# Mutating a minibinder against a TfoX domain protein

The target is a TfoX N-terminal domain-containing protein from Pseudomonadota.

Target sequence: MVKPVDPFALHACELLSGVGPCVARRMFGGWGISTDGMNIAIIAWDTLFLKTNTDTEARWLAAGGRPFVYEAKGKAMKLNYFTPPDEALESPALMLPWARLALEAAVAARKPKRRTRR

Starting binder: MSPEERKELRELIKEFRENVKESVKLLPPEMAKELIRKAREVVKEGGKSVAAFRELRREHFVVFVKMLDIAQAQHHH

The predicted pose of the binder on its target:
Amino acid sequence: MVKPVDPFALHACELLSGVGPCVARRMFGGWGISTDGMNIAIIAWDTLFLKTNTDTEARWLAAGGRPFVYEAKGKAMKLNYFTPPDEALESPALMLPWARLALEAAVAARKPKRRTRR
Amino acid sequence: MSPEERKELRELIKEFRENVKESVKLLPPEMAKELIRKAREVVKEGGKSVAAFRELRREHFVVFVKMLDIAQAQHHH
Repeated sequence: MVKPVDPFALHACELLSGVGPCVARRMFGGWGISTDGMNIAIIAWDTLFLKTNTDTEARWLAAGGRPFVYEAKGKAMKLNYFTPPDEALESPALMLPWARLALEAAVAARKPKRRTRR
Repeated sequence: MSPEERKELRELIKEFRENVKESVKLLPPEMAKELIRKAREVVKEGGKSVAAFRELRREHFVVFVKMLDIAQAQHHH
């Protein structure tokens, strides 16, 4: 039986839509949200996390964002996916700066198209 | 373990298996095989309690997210 798309996943797509049309795909543990074929967010057990990297991490931390954390072999570990500030969840306009950072991280991960000539 | 916990665990394992089946569709075949192999280990080792299962499931989810990120990066030059 195919489960319907969770309303929260649909809402997350609306919130992130300032960077382009977003699609939610069911995945293990929740939802992956992508735009232009790039995963920019996940929903893990009812919490929205946006893609980050080391270049943007400080901005997320300064705004009170927290990473997805887990324990491996008795040590605390994290994914590079951070919660946005609560106010960003209120509208796409408030989410837009954070959605842009997530897109930047996703683009950096894909390696830029080559410009190897002249 | 209590009958209530055993029932909860069976439901969690069923949901987990369904979620893994959907998630492997997002991965190249070799990553999909590895994710499935690790999922069998989660069920085997996590079958002791709900808490143990959730911990191992969370670790398995992390493996999946890392595989997904790698697969998407390799899609472009």

All structures and binding effects here are a computer model's presumably sensible estimates, and none has been measured.

## Design 1

Problem: The starting binder is the first incumbent. What do F16W in its helix 1 and F64I in its helix 3 do?

Solution: Predicted affinity is about the same, so the incumbent stays. W16 still rests against target F28, and I64 against target M27 and F28. These greasy side chains seem to accept more than one hydrophobic shape.

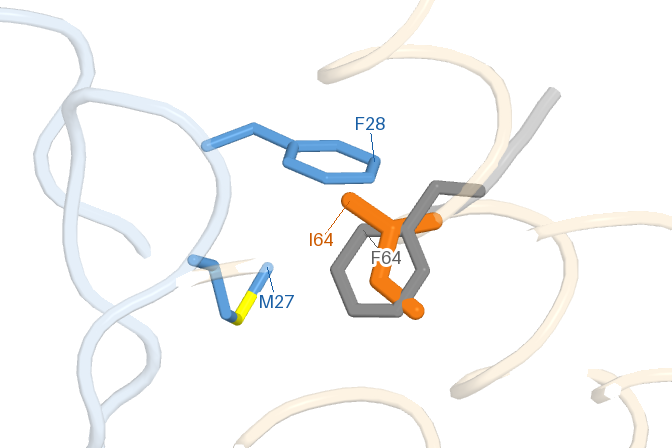
F64I beside target M27 and F28, with the old side chain gray, the new one orange and target residues blue. Throughout, dashed lines are the polar contacts of just the one model drawn; some don't hold up in repeat predictions, and the text doesn't count them.

## Design 2

Problem: What follows from K66R in helix 3?

Solution: Predicted affinity hardly moves, and K66 stays. The lysine hydrogen-bonds to target Y70 and lies against L79. Arginine instead meets target M77 and bonds to the K78 backbone, apparently an even trade.

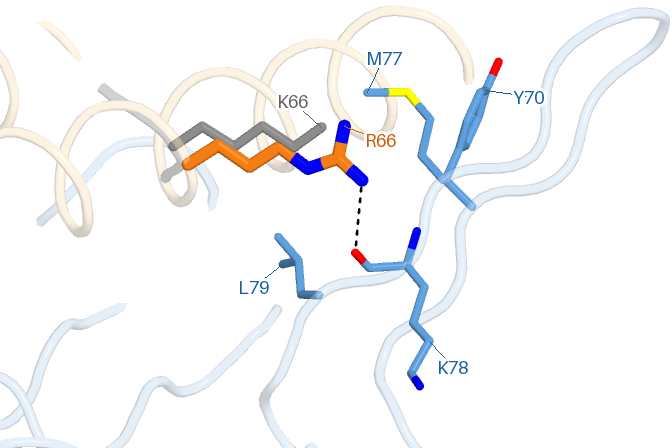
K66R with target Y70, M77, K78 and L79.

## Design 3

Problem: How does the binder fare with F64R and L68V, both in helix 3?

Solution: Predicted affinity is far lower, and both are discarded. Binder F64 had covered target M27 and F28, while binder L68 only grazed M27. The variant cannot be placed reliably, so its contacts are unknown. Burying a charge in a hydrophobic patch is a plausible cost, but neither mutation is tested alone.

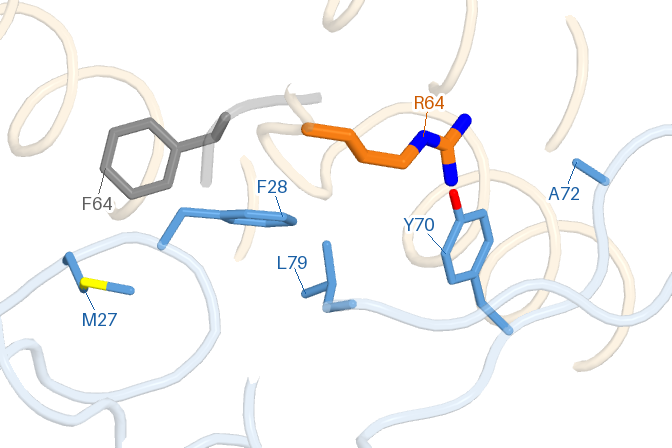
F64R laid onto the incumbent's pose, with target M27, F28, Y70, A72 and L79.

## Design 4

Problem: What does H77Y do at the binder's C-terminus?

Solution: It leaves predicted affinity essentially unchanged and is not kept. The histidine has no lasting target contact, and tyrosine merely brushes target G37, probably too lightly to matter.

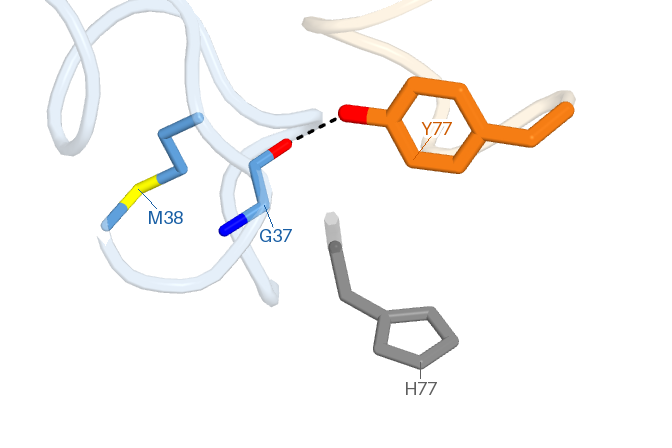
H77Y near target G37 and M38, with the old binder laid onto the new pose.

## Design 5

Problem: What happens with F16V in helix 1 and L26P in the following loop?

Solution: Predicted affinity is higher, making this the incumbent. V16 still touches target F28, and P26 settles against target R25, which leucine only skimmed. The pose shifts: binder S23 moves its hydrogen bond from the backbone of target F28 to that of R26, and binder V65 reaches target I42. Proline may stiffen the loop usefully, though this design cannot separate the mutations.

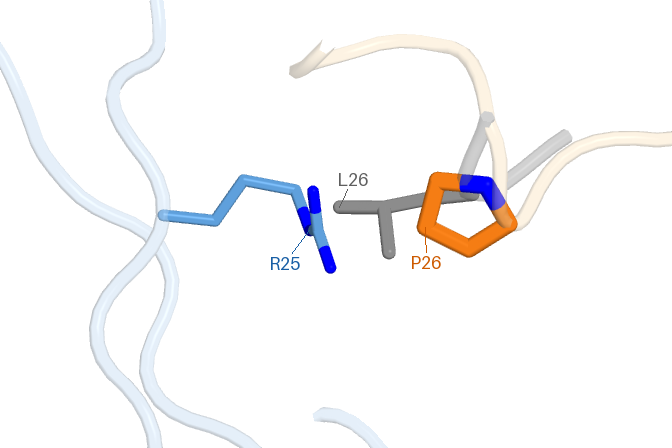
L26P beside target R25, with the old binder laid onto the new pose.

## Design 6

Problem: Helix 1 receives K14R and N19D. What is the effect?

Solution: The pair gives higher predicted affinity and is carried forward. Neither side chain at position 14 holds a steady target contact. D19 lies against target R26 as asparagine did, and its negative charge adds a salt bridge. That pairing is a likely contributor, although binder V20, S23 and L35 also gain contact with target M27.

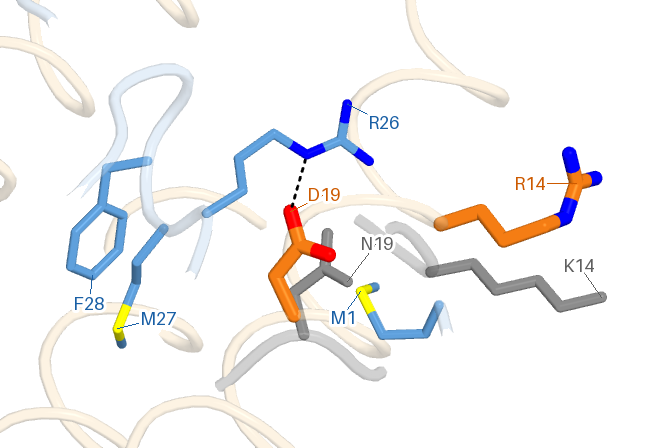
N19D and K14R with target M1, R26, M27 and F28.

## Design 7

Problem: How do R54K and R58A in helix 3 compare with the incumbent?

Solution: Predicted affinity is higher, and both are kept. K54 just reaches target Y70, whereas R54 had no stable partner. A58 retains the contact with target W45 and adds Y70. Binder V62 gains target M77 and L79, while binder K66 loses its hydrogen bond to Y70. A small residue at 58 may let the helix sit closer to the aromatic rings.

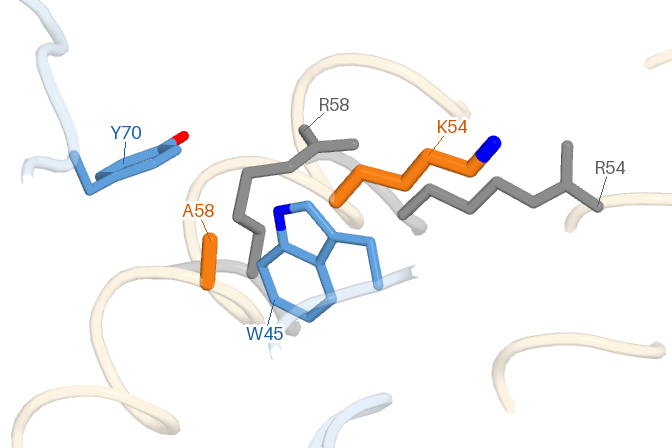
R58A and R54K with target W45 and Y70.

## Design 8

Problem: What comes of K66W and Q72I in helix 3?

Solution: Predicted affinity is much lower, so the incumbent stands. W66 touches target L79 as lysine did. Binder Q72 had hydrogen-bonded to the backbone of target G37 and N39, which isoleucine's side chain cannot do, and I72 scarcely reaches them. Those lost bonds may explain the drop, though tryptophan's bulk could contribute.

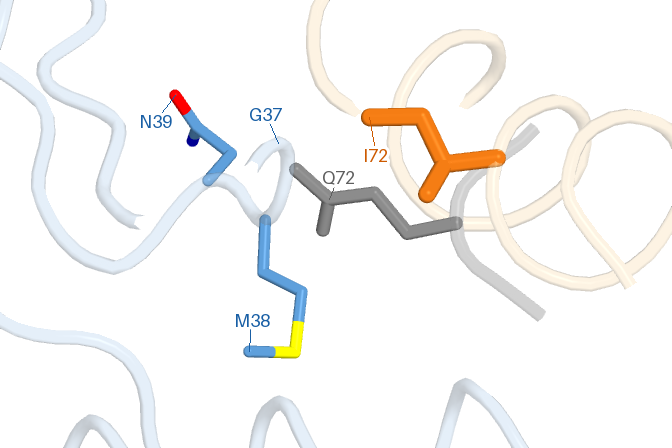
Q72I with target G37, M38 and N39.

## Design 9

Problem: What results from A39S in helix 2 and F61V in helix 3?

Solution: This design has far lower predicted affinity and is dropped. Binder A39 had touched target F28, while binder F61 spread across target G30, W31, I42, A44 and W45. No trustworthy pose emerges for the variant. Valine probably underfills the ring's site, and polar serine may suit F28 poorly.

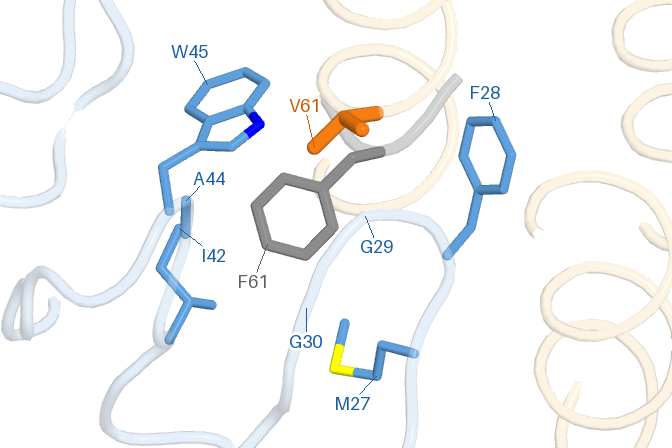
F61V with target M27, F28, G29, G30, I42, A44 and W45.

## Design 10

Problem: What does V20T do in helix 1?

Solution: Predicted affinity is lower, and V20 stays. Both side chains meet target M27, but threonine swaps a methyl for a hydroxyl, presumably a poorer neighbour for methionine. Binder A58 also loses target Y70, and binder V62 loses target M77.

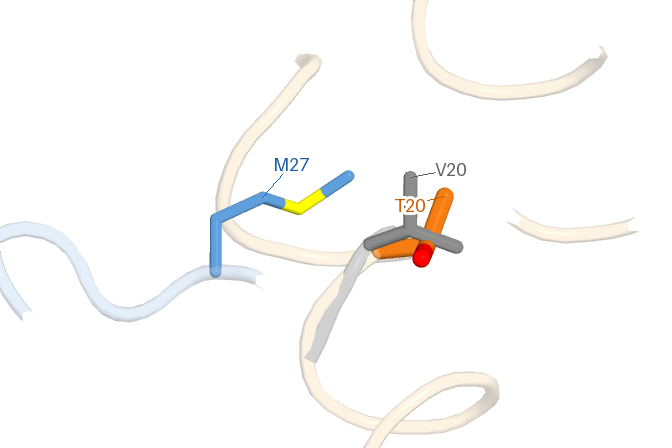
V20T beside target M27.

## Design 11

Problem: Helix 3 takes F64A and A73G. How does it fare?

Solution: Predicted affinity stays roughly level, and neither is adopted. A64 keeps target F28 but loses M27, while G73 skims target A109 and R110 as alanine did. Binder L35 moves onto target F28 and binder E15 forms a salt bridge with target K3, perhaps compensating. A large ring at 64 appears dispensable.

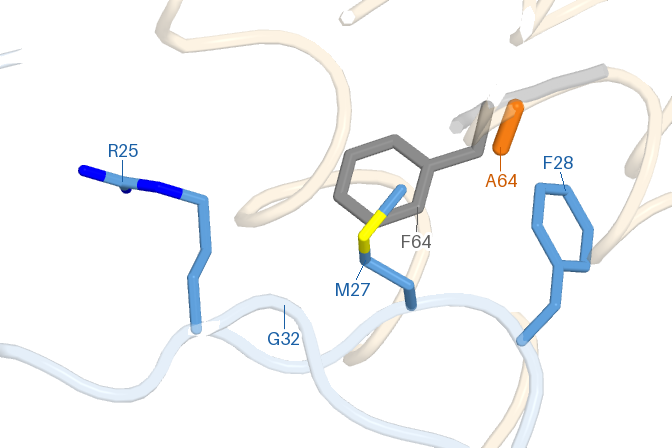
F64A with target R25, M27, F28 and G32.

## Design 12

Problem: What is the effect of K38V in helix 2 with A58Y in helix 3?

Solution: Much lower predicted affinity rules the pair out. Position 38 loses a faint contact with target F28. Y58 keeps target W45 and Y70, adds A44, and bonds to the G29 and W45 backbones. These local gains do not explain the result. Its bulk may unsettle helix 1, where D19 loses target K3 and V20 loses target M27.

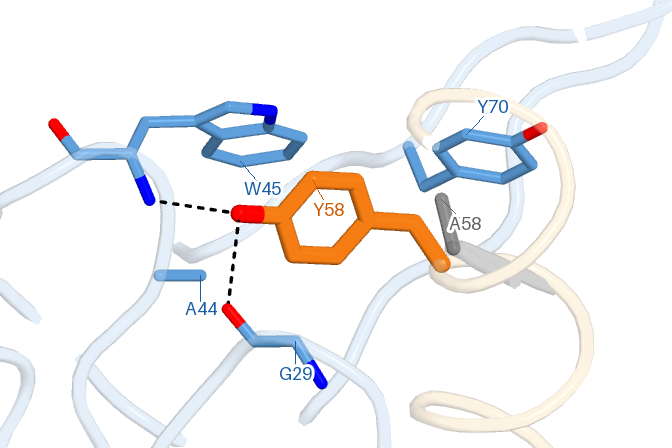
A58Y with target G29, A44, W45 and Y70.

## Design 13

Problem: What happens when D19A in helix 1 accompanies K66R in helix 3?

Solution: Predicted affinity is far lower, and the incumbent remains. A19 still touches target R26 but forfeits aspartate's salt bridges to target K3 and R26. R66 keeps target L79 and bonds to the K78 backbone. Because K66R alone was neutral in design 2, suspicion falls on D19A, although the background has since changed.

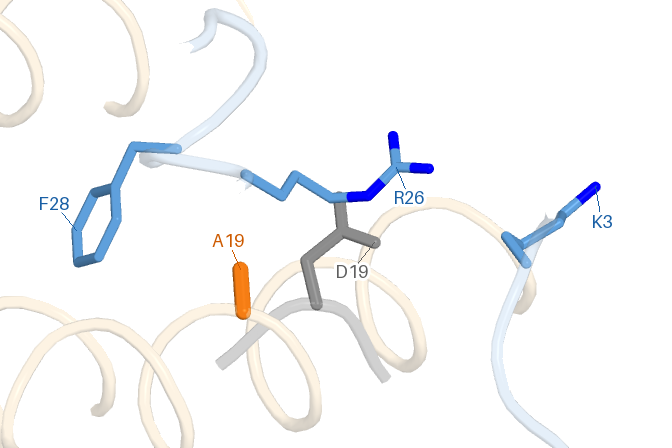
D19A with target K3, R26 and F28.

## Design 14

Problem: How about D19Y in helix 1 with A73W in helix 3?

Solution: Predicted affinity comes out much lower, and neither is retained. In a shifted pose, Y19 lies on target M27 and F28 without aspartate's salt bridges. W73 grazes target K111 instead of A109 and R110. Aromatic contact seems a poor substitute for the carboxylate, though A73W may share the blame.

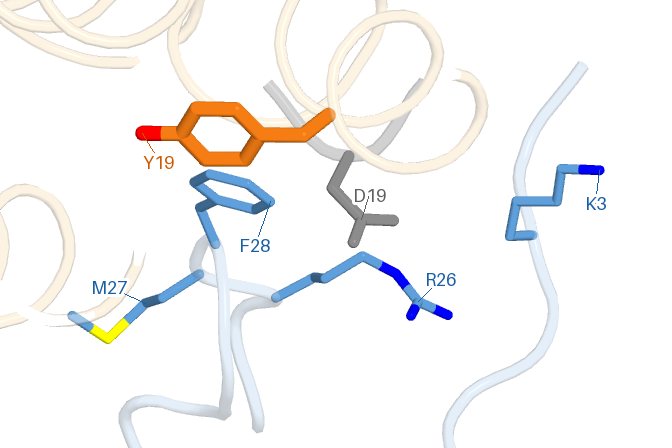
D19Y with target K3, R26, M27 and F28.

## Design 15

Problem: V16F returns a helix 1 position to its starting residue. What follows?

Solution: Predicted affinity is higher, and this becomes the incumbent. Both residues contact target F28, but phenylalanine can offer broader ring-to-ring packing. Binder D19 gains a hydrogen bond to the F28 backbone while losing its salt bridge to target K3. In hindsight, L26P may have driven design 5, unless later mutations changed what position 16 prefers.

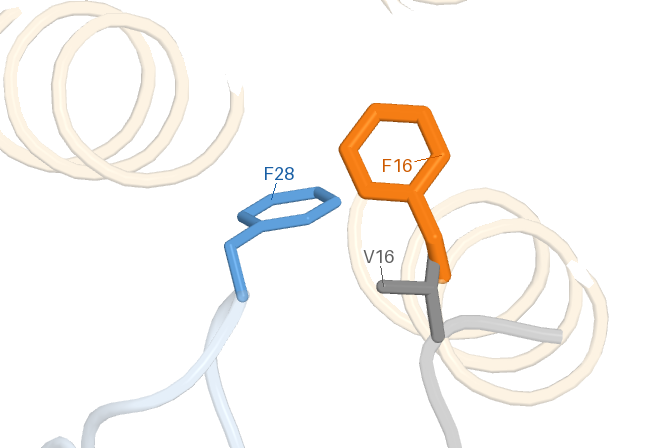
V16F beside target F28.

## Design 16

Problem: What do R57E and Q72E do in helix 3?

Solution: They give far lower predicted affinity and are rejected. Binder R57 had rested on target F28 and G29, which glutamate hardly reaches. E72 gains a salt bridge with target K51 but gives up glutamine's bonds to the G37 and N39 backbones. Glutamate lacks the amide's hydrogen-bond donor, which fits design 8, but neither design isolates position 72.

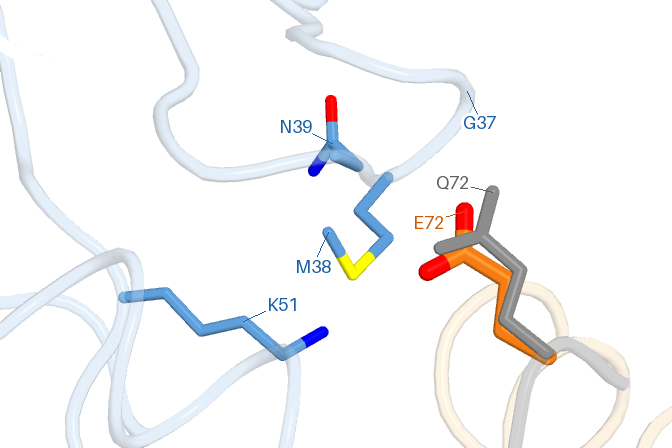
Q72E with target G37, M38, N39 and K51.

## What this target wants

The best overall is design 15, which carries K14R, N19D, L26P, R54K and R58A and has far higher predicted affinity than the start.

Final binder: MSPEERKELRELIREFREDVKESVKPLPPEMAKELIRKAREVVKEGGKSVAAFKELRAEHFVVFVKMLDIAQAQHHH

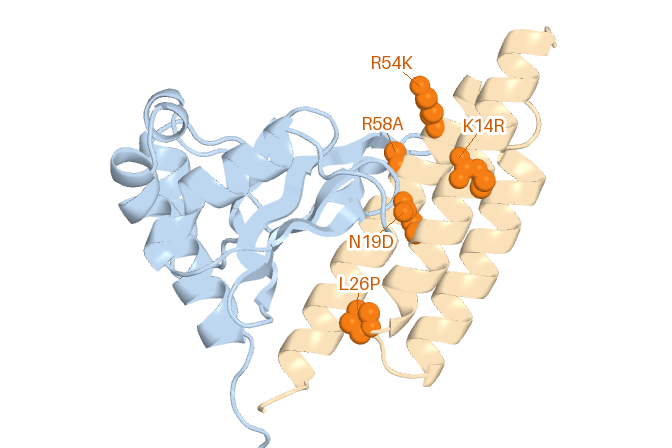
The final complex, with the target pale blue, the binder pale orange and side chains that differ from the start as orange spheres.

The predictions favor a hydrophobic face on helix 3, with aromatic F61 against target I42, A44 and W45, and small A58 beside target W45 and Y70. Further along, they favor the amide of Q72 bonding to the target backbone. Binder V62 and V65 cover target L79, and binder D69 pairs with target K51, though these positions were never varied.

On helix 1, they favor aromatic F16 and nonpolar V20 around target F28, with aspartate at 19 to accept a backbone hydrogen bond or pair with nearby positive charge. Proline appears to suit loop position 26.

Binder positions 64, 66 and 77 tolerate some change. The predictions argue against threonine at 20 and, less certainly because the mutations came in pairs, against bulk at 58, a small residue at 61, arginine at 64, glutamate at 57, and replacing D19 or Q72.